# Reading a nanobody interface on L-rhamnose mutarotase

The target is bacterial L-rhamnose mutarotase, and the binder is a nanobody. Residue numbers run sequentially along each chain as shown, not by an antibody scheme.

Target sequence: MQRKAMVIGIKPECIEEYKKYHADPWPEVLECISKGNVKNFSIFIHGTILFGYFEYYGKNLQADMKKWGENKKMQEWWNIHIPMLEPLEKGKRDDGWIYMDEIFHSI

Starting binder, the first parent sequence: EVQLVESGGGLVQAGGSLRLSCAASGSISDAGLMGWYRQAPGKQRVVVASIYSDGDKKYSNSVKGRFTISRDNAKNTVYLQMNSLKPEDTAVYYCWLVFSPIKFYWGQGTQVTVSS

This is the structural model for those sequences.
């Protein structure tokens, strides 16, 4: 099992719409996440910073992510939401989310 | 990790055409969603064209019939053919690739300026 924490920016004008969608997510999106062996996926916001956390219980994250990418409802969800996001590190566009090191964990 | 480099922008007169290219440093064949968005100064980002994993394409109403998105998986490149350009199309154009909600990439952008 792997714990993943990550951060990204959001454009200020998109915050209310982003929250609205995530308050009532599409059932197909939730199903897709669950089938990808992901649990406890939460997104938190402070100002214009989004903080994401999830736990991965699968054996091959890349293979599970590929199946996510093949679902058309998931792709429609991304087409709406990813353009609302903004990288935190200007000039670094290798990844959207910035993954964080885990420095403490209590059972 | 995939880096995306846009090219093909520039200055063009209204009614003209440009072809944007987005070269990826890795394979694009497994991307679930790829596309182009643009941002003009003081304006919100707008997705202008997308390709879904099944090959379906979606365009914003403002560019339908004028812009065409395509991909060449052998060259790991996404294209945006822009015809009948208008001053309103002036913006920085960014390509993007999505493999999953936790793995996606943006390019640095290419400027398109359409003069009257």
């Amino acid at each position: 099992m792997q714990r993943k924490a990550m951060v990204i920016g959001i454009k200020p004008e998109c915050i209310e719409e982003y929250k609205k969608y995530h308050a009532d997510p599409w059932p197909e999106v939730l199903e897709c996440i669950s089938k990808g062996n992901v649990k406890n996926f939460s997104i938190f916001i402070h100002g214009t910073i989004l903080f994401g956390y999830f736990e991965y219980y699968g054996k091959n994250l890349q293979a599970d992510m590929k199946k996510w990418g093949e679902n058309k409802k998931m792709q429609e969800w991304w087409n709406i939401h990813i353009p609302m996001l903004e990288p935190l590190e200007k000039g670094k566009r290798d990844d959207g989310w910035i993954y964080m090191d885990e420095i403490f964990h209590s059972i | 990790e995939v880096q995306l480099v846009e090219s093909g922008g520039g200055l063009v007169q209204a009614g003209g055409s440009l072809r944007l290219s987005c070269a990826a440093s890795g394979s694009i064949s497994d991307a679930g969603l790829m596309g182009w968005y643009r941002q003009a100064p003081g304006k919100q980002r707008v997705v202008v064209a997308s390709i879904y994993s099944d090959g379906d394409k979606k365009y914003s109403n403002s560019v339908k019939g004028r812009f065409t998105i395509s991909r060449d998986n052998a060259k790991n490149t996404v294209y945006l053919q822009m015809n009948s350009l208008k001053p309103e199309d002036t913006a920085v154009y960014y390509c993007w690739l999505v493999f999953s909600p936790i793995k996606f990439y943006w390019g640095q952008g290419t400027q398109v300026t359409v003069s009257s």

Every structure here is a computed model, and whether each swap helps or hurts binding is likewise a computational prediction that no experiment has confirmed.

## CDR3 beside Met65 and the target's aromatic residues

Trial 1 puts leucine in place of Phe99, in the binder's CDR3 loop. The swap is predicted to be tolerated, with binding about level, and the parent sequence stays. Phe99 only grazes the target's Met65, Gly69 and Trp78, and leucine does the same. A side chain at the margin of the contact probably has little to lose when it shrinks.

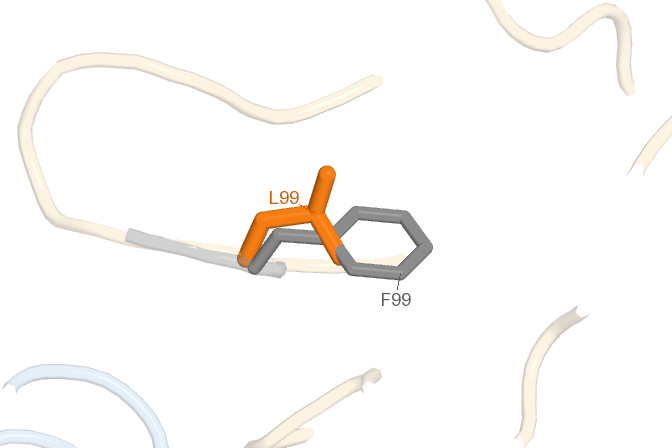
Leucine (orange) in place of Phe99 (gray); target residues are blue in these close-ups, but none lies near enough to be drawn here. Each close-up shows one of several predicted models, with close polar atoms joined by dashes; the discussion ignores those that don't recur across predictions.

Trial 2 pairs threonine in place of Lys58, in CDR2, with tyrosine in place of Ile102, in CDR3. Predicted binding is essentially unchanged, so neither swap is carried forward. Position 58 makes only slight contact with the target's Asn79 either way. Ile102 sits against Met6, Phe54, Met65 and Tyr99; tyrosine keeps all four and adds Phe41 and Trp68. The backbone hydrogen bond from position 102 to Tyr99 also survives. The added contacts bring no predicted gain.

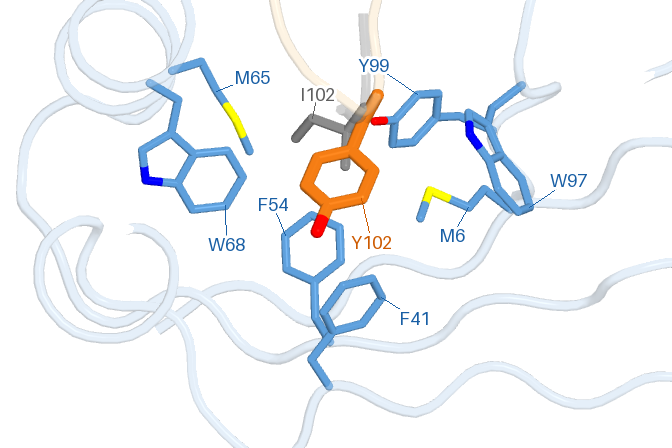
Tyrosine in place of Ile102, with the target's Met6, Phe41, Phe54, Met65, Trp68, Trp97 and Tyr99.

## CDR2 at Lys72 and Gln75

Trial 3 places glycine at two neighboring CDR2 positions, in place of Ser53 and Asp54. The pair is computed to be unfavorable, and the parent sequence stays. Ser53 hydrogen-bonds to the target's Gln75, and Asp54 forms a salt bridge with Lys72, both on a target helix. Glycine at 53 merely brushes Gln75, while glycine at 54 has no lasting contact. The binder's Tyr52 also loses its packing on Lys72 and Glu76. Losing a negative charge opposite a lysine likely matters, though the two swaps are not separated.

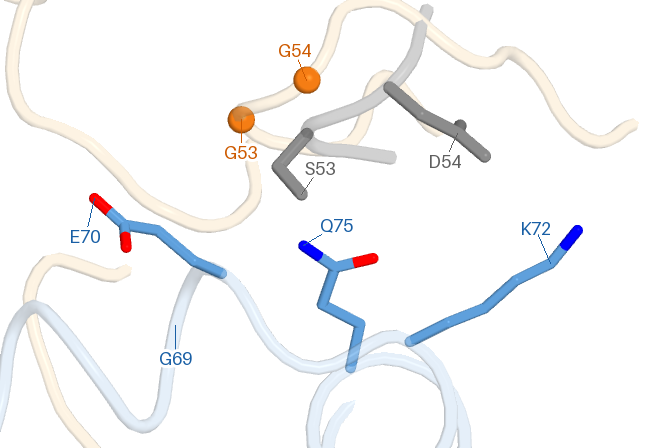
Glycine in place of Ser53 and of Asp54, with the target's Gly69, Glu70, Lys72 and Gln75.

## The far end of CDR3, with CDR1 alongside

Trial 4 tests tryptophan in place of Tyr105, near the end of CDR3. It is predicted to be tolerated, with no real change in binding, and is not kept. Tyr105 packs on the target's Asp94 and Asp95. Tryptophan still packs on Asp94, and its side chain hydrogen-bonds to that residue's backbone, while the binder's Gln108 loses its packing on Arg93. One large, polar-edged aromatic seems to serve about as well as another.

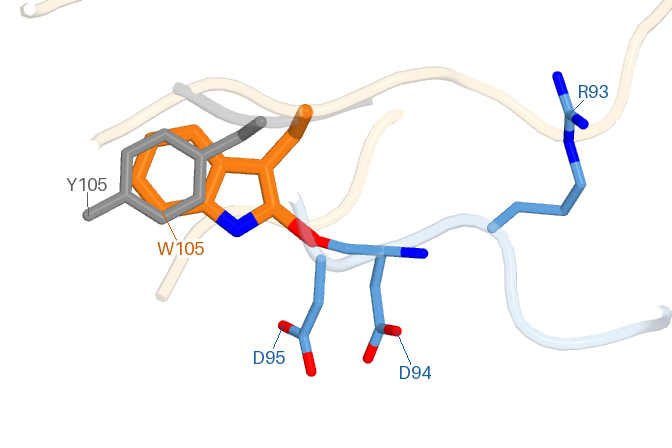
Tryptophan in place of Tyr105, with the target's Arg93, Asp94 and Asp95.

Trial 5 puts isoleucine in place of Phe104, also in CDR3. The swap is predicted to be advantageous, and it joins the parent sequence. Phe104 packs on Ile8, Ile82, Leu85, Gly96 and Trp97 of the target; isoleucine keeps only Ile82 and Gly96. The backbone-to-backbone hydrogen bond moves from Gly96 to Asp95. Fewer contacts accompany a better prediction, so the contacts do not explain it; a smaller greasy side chain may simply fit more easily.

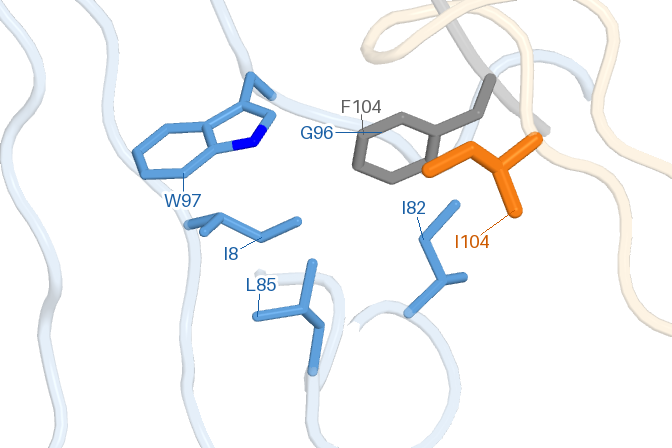
Isoleucine in place of Phe104, with the target's Ile8, Ile82, Leu85, Gly96 and Trp97.

Trial 6 combines leucine in place of Gly32 in CDR1 with two CDR3 swaps, threonine in place of Ser100 and isoleucine in place of Lys103. Together they are predicted to boost binding, and all three enter the parent sequence. Leu32 now packs on the target's Gly69 and Trp78, where glycine barely reached. Ile103 packs on Asp94, whereas Lys103 only skimmed Gln62. Thr100 touches Met65 more lightly than serine did. Extra greasy surface at position 32 plausibly helps against Trp78, but the trial cannot divide the credit.

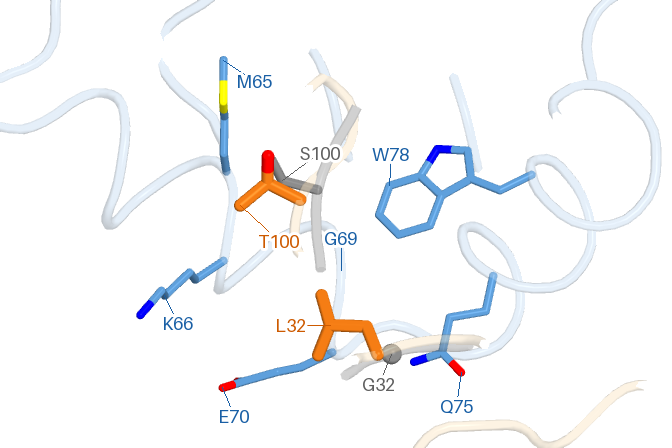
Leucine in place of Gly32 and threonine in place of Ser100, with the target's Met65, Lys66, Gly69, Glu70, Gln75 and Trp78.

## CDR2 and its neighbors across the target helices

Trial 7 sets proline in place of Asp56, in CDR2, alongside serine in place of Thr100, in CDR3. The pair is predicted to be severely damaging, and the parent sequence stands. Asp56 forms a salt bridge with the target's Lys72, and Thr100 lightly touches Met65. With the swaps, the model no longer settles on a reliable placement, so there are no new contacts to read. Proline offers Lys72 neither charge nor a polar group, which makes it the likelier culprit; serine already stood at 100 in an earlier parent.

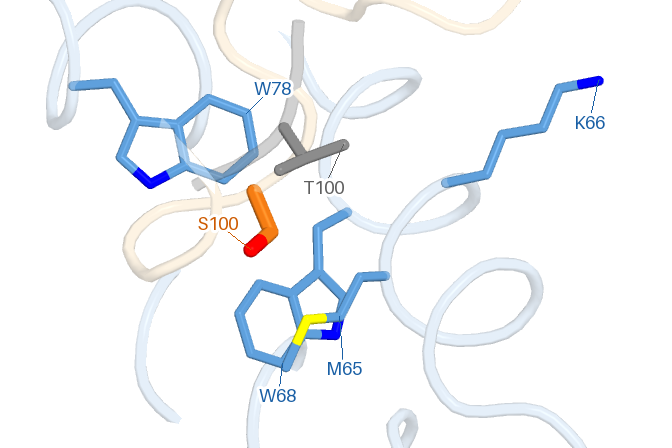
Serine in place of Thr100, with the target's Met65, Lys66, Trp68 and Trp78.

Trial 8 brings glycine in place of Leu33 in CDR1, glutamine in place of Tyr52 in CDR2 and arginine in place of Pro101 in CDR3. Predicted binding is far weaker, and none is kept. Leu33 packs on the target's Trp78 and Asn79, Tyr52 on Lys72, Gln75 and Glu76, and Pro101 on Met65, Trp68 and Trp78. The combination yields no trustworthy docked arrangement. Trading greasy and aromatic surface for polar or absent side chains probably hurts, but the blame cannot be assigned.

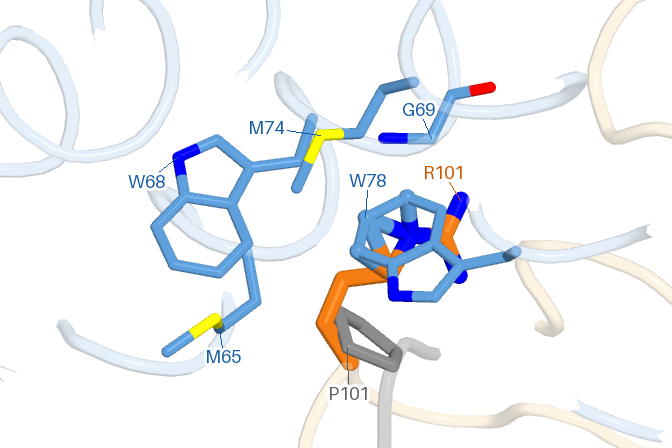
Arginine in place of Pro101, with the target's Met65, Trp68, Gly69, Met74 and Trp78.

Trial 9 isolates one position, with serine in place of Asp54. This single swap is computed to be strongly unfavorable, and the parent sequence stays. Asp54 holds a salt bridge to the target's Lys72. Serine is polar but uncharged, and with it the binder cannot be placed dependably. The missing negative charge is the likely reason, although one lost salt bridge does not obviously account for so large a drop.

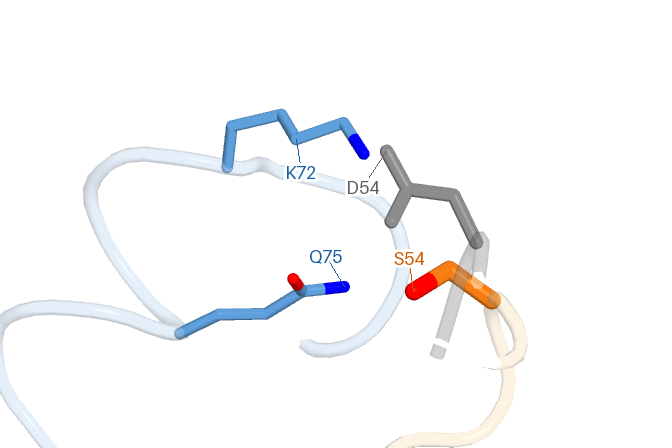
Serine in place of Asp54, with the target's Lys72 and Gln75.

Trial 10 changes three positions: tyrosine in place of Ser50 and glutamine in place of Ser53, both in CDR2, and isoleucine in place of Pro101 in CDR3. The set is predicted to diminish binding greatly and is dropped. Ser50 hydrogen-bonds to the target's Asn79, Ser53 to Gln75, and Pro101 packs against Met65, Trp68 and Trp78. No convincing pose emerges afterward. Both serine replacements are much bulkier, which may crowd the helix, but the trial does not single out a cause.

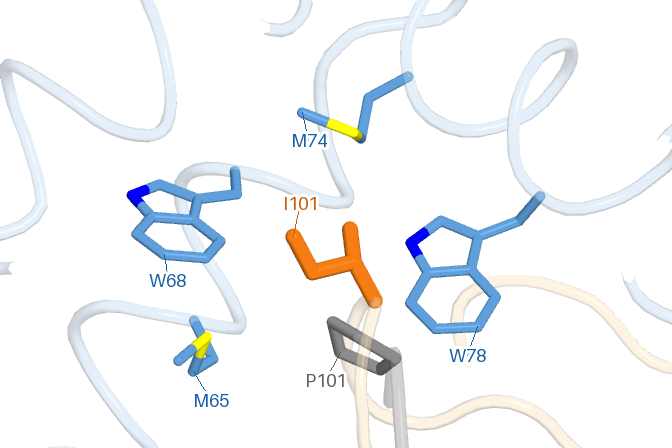
Isoleucine in place of Pro101, with the target's Met65, Trp68, Met74 and Trp78.

## Ile82 under CDR3 and Trp78 under CDR1

Trial 11 returns to position 104, with phenylalanine in place of Ile104. Predicted binding is weaker, so isoleucine remains. Phenylalanine regains the target's Ile8, Leu85 and Trp97 while keeping Ile82 and Gly96, yet the backbone hydrogen bond to Asp95 is lost, as is the packing of Ile103 on Asp94. This agrees with trial 5: the bulkier ring touches more and is still predicted to do worse.

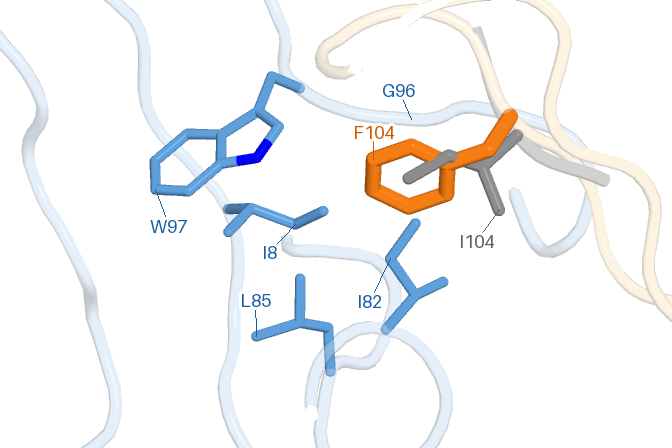
Phenylalanine in place of Ile104, with the target's Ile8, Ile82, Leu85, Gly96 and Trp97.

Trial 12 has lysine in place of Leu33, in CDR1. The swap is predicted to be severely damaging, and the parent sequence is unchanged. Leu33 packs on the target's Trp78 and Asn79. With lysine, the model finds no dependable way to seat the binder. A charged side chain is probably a poor substitute for a greasy one beside a tryptophan.

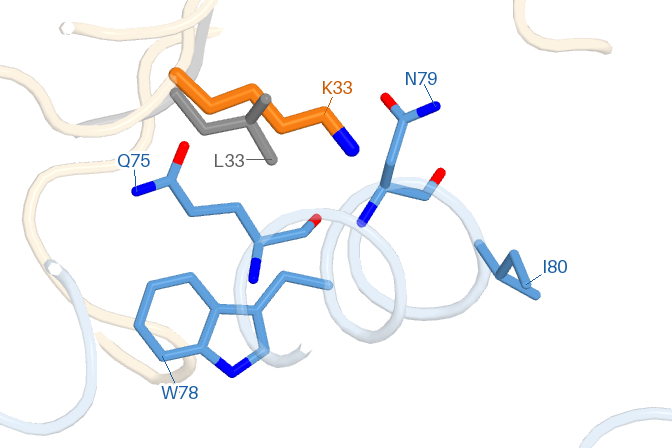
Lysine in place of Leu33, laid onto the earlier design's pose, with the target's Gln75, Trp78, Asn79 and Ile80.

## Lys72 once more

Trial 13 tries serine in place of Asp56. It is predicted to be tolerated, at no gain or loss, and is not carried forward. The salt bridge from Asp56 to the target's Lys72 gives way to a hydrogen bond from serine to the same lysine. A polar group seems to be enough here, in contrast to position 54, where serine fares very badly.

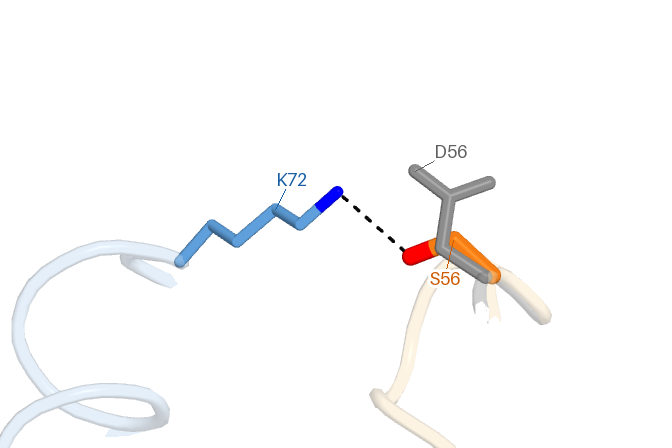
Serine in place of Asp56, with the target's Lys72.

## CDR3 from Trp96 to Tyr105

Trial 14 puts glycine in place of Tyr105. The change is computed to be unfavorable, and tyrosine stays. In this parent, the Tyr105 side chain hydrogen-bonds to the backbone of the target's Arg93 and packs on Asp94; glycine has no side chain to do either. Nearby, Ile102 and Ile104 lose backbone hydrogen bonds to Trp97 and Asp95. The lost side chain is a likely cause.

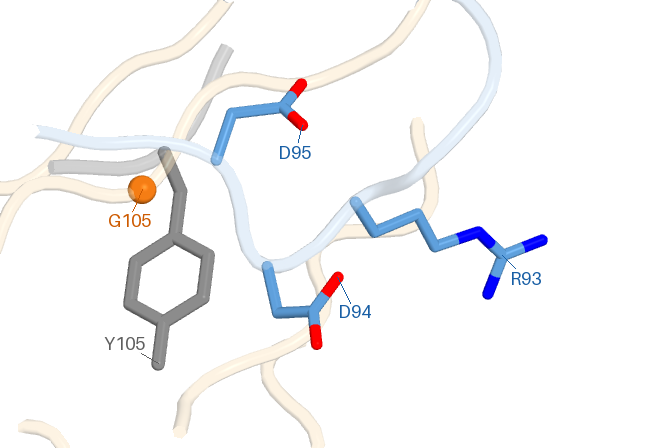
Glycine in place of Tyr105, with the target's Arg93, Asp94 and Asp95.

Trial 15 joins tyrosine in place of Leu33, isoleucine in place of Asp54 and isoleucine in place of Pro101. Binding is predicted to fall sharply, and the parent sequence stays. These positions face Trp78 and Asn79, Lys72, and the Met65, Trp68 and Trp78 cluster, respectively. Again the modelled placement is unreliable. Isoleucine cannot replace the charge of Asp54, a loss that looked harmful by itself in trial 9, but the other two swaps may contribute.

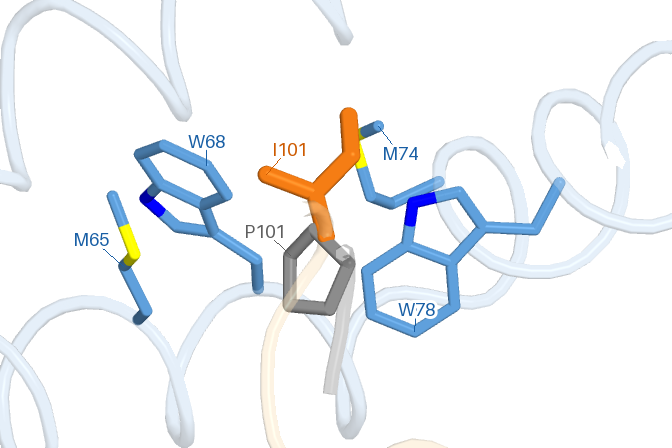
Isoleucine in place of Pro101, with the target's Met65, Trp68, Met74 and Trp78.

Trial 16 places phenylalanine in place of Ile103. It is predicted to be damaging, and isoleucine is retained. Ile103 packs on the target's Asp94, whereas phenylalanine packs on Gln62. Ile102 also loses its backbone hydrogen bond with Trp97, and Ile104 its packing on Gly96. The larger ring seems to disturb its neighbors.

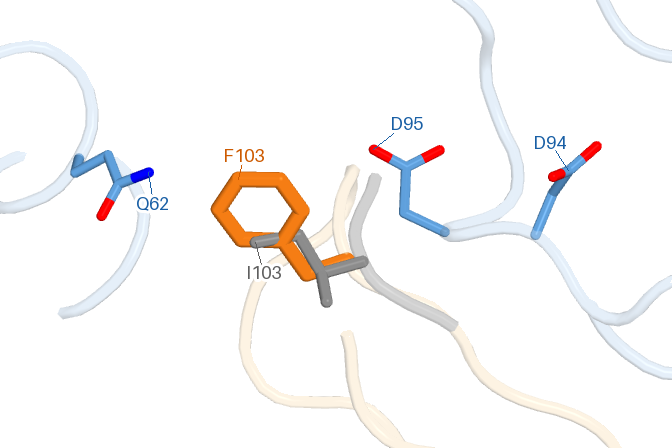
Phenylalanine in place of Ile103, with the target's Gln62, Asp94 and Asp95.

Trial 17 changes three CDR3 residues: phenylalanine in place of Trp96, phenylalanine in place of Pro101 and glutamate in place of Tyr105. The trio is predicted to be severely damaging and is set aside. Trp96 packs on the target's Asn79 and Ile82, Pro101 on Met65, Trp68 and Trp78, and Tyr105 on Asp94. The binder loses any well-defined placement. Glutamate would bring negative charge toward acidic Asp94, a plausible part of the problem, but not one shown separately.

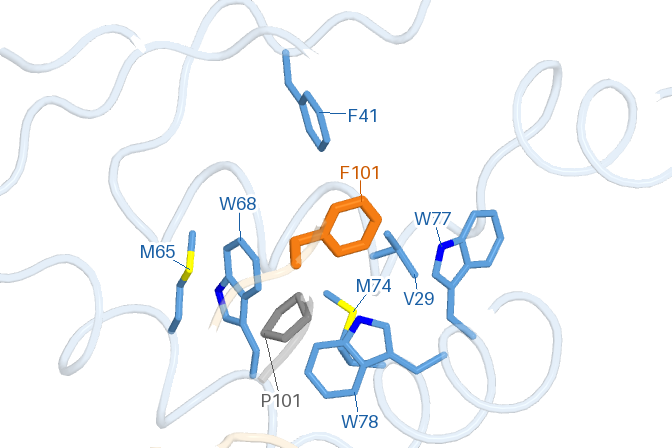
Phenylalanine in place of Pro101, with the target's Val29, Phe41, Met65, Trp68, Met74, Trp77 and Trp78.

Trial 18 couples leucine in place of Val98 with histidine in place of Tyr105. Predicted binding is stronger, and both swaps are adopted. Leu98 packs on the target's Trp78 and Ile82, just as valine did. His105 gives up the hydrogen bond to the Arg93 backbone and packs on Asp95 instead. Elsewhere, the binder's Tyr37 gains a hydrogen bond to Lys11, while Val47 loses its packing on Pro83. Histidine can carry positive charge, which may suit this acidic stretch, but the two swaps are not separated.

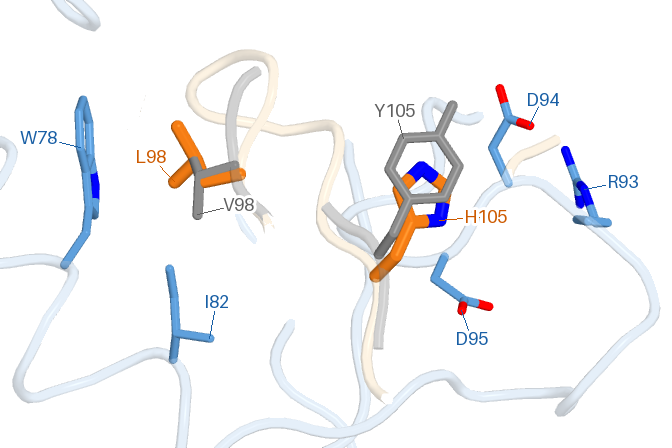
Leucine in place of Val98 and histidine in place of Tyr105, with the target's Trp78, Ile82, Arg93, Asp94 and Asp95.

The parent sequence after trial 18 is the overall best, and its predicted binding is far stronger than the starting design's.

Final binder: EVQLVESGGGLVQAGGSLRLSCAASGSISDALLMGWYRQAPGKQRVVVASIYSDGDKKYSNSVKGRFTISRDNAKNTVYLQMNSLKPEDTAVYYCWLLFTPIIIHWGQGTQVTVSS

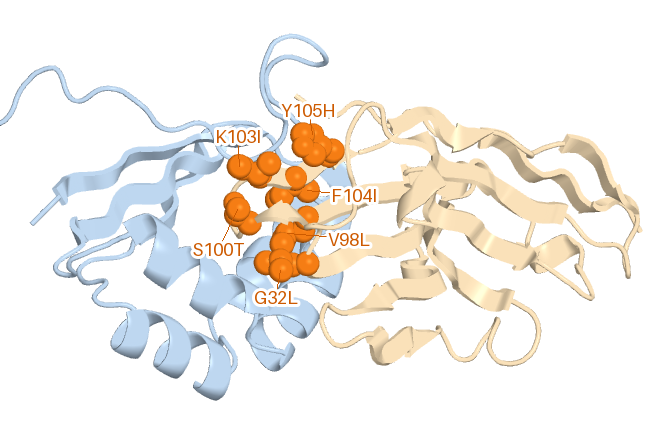
The whole final complex, with the target pale blue, the binder pale orange and the side chains that differ from the start as orange spheres.

## What this target wants from a binder

The predictions favor a negative charge at binder position 54, facing the target's Lys72: serine there fails alone, and glycine and isoleucine fail in company. Position 56 faces the same lysine but accepts serine, so a polar group may suffice; proline is best avoided.

Against Trp78, the predictions favor a greasy side chain at position 33 and speak against lysine. Pro101 is worth keeping, since arginine, isoleucine and phenylalanine all appear in failed designs, though never alone. Small serines at 50 and 53, Tyr52 and Trp96 also look sensible to retain, on similarly mixed evidence.

Near Ile82 and Gly96, isoleucine is favored over phenylalanine at 104, a preference seen in both directions. Isoleucine also beats phenylalanine at 103. At 105, beside Asp94 and Asp95, a side chain is needed: tyrosine and tryptophan score alike, glycine is worse, and histidine appears in the best design alongside Leu98. Glutamate is a poor bet there.

More contact is not automatically better. Swaps at 102 and 104 add contacts without any predicted benefit, so fit and charge deserve more attention than the number of neighbors.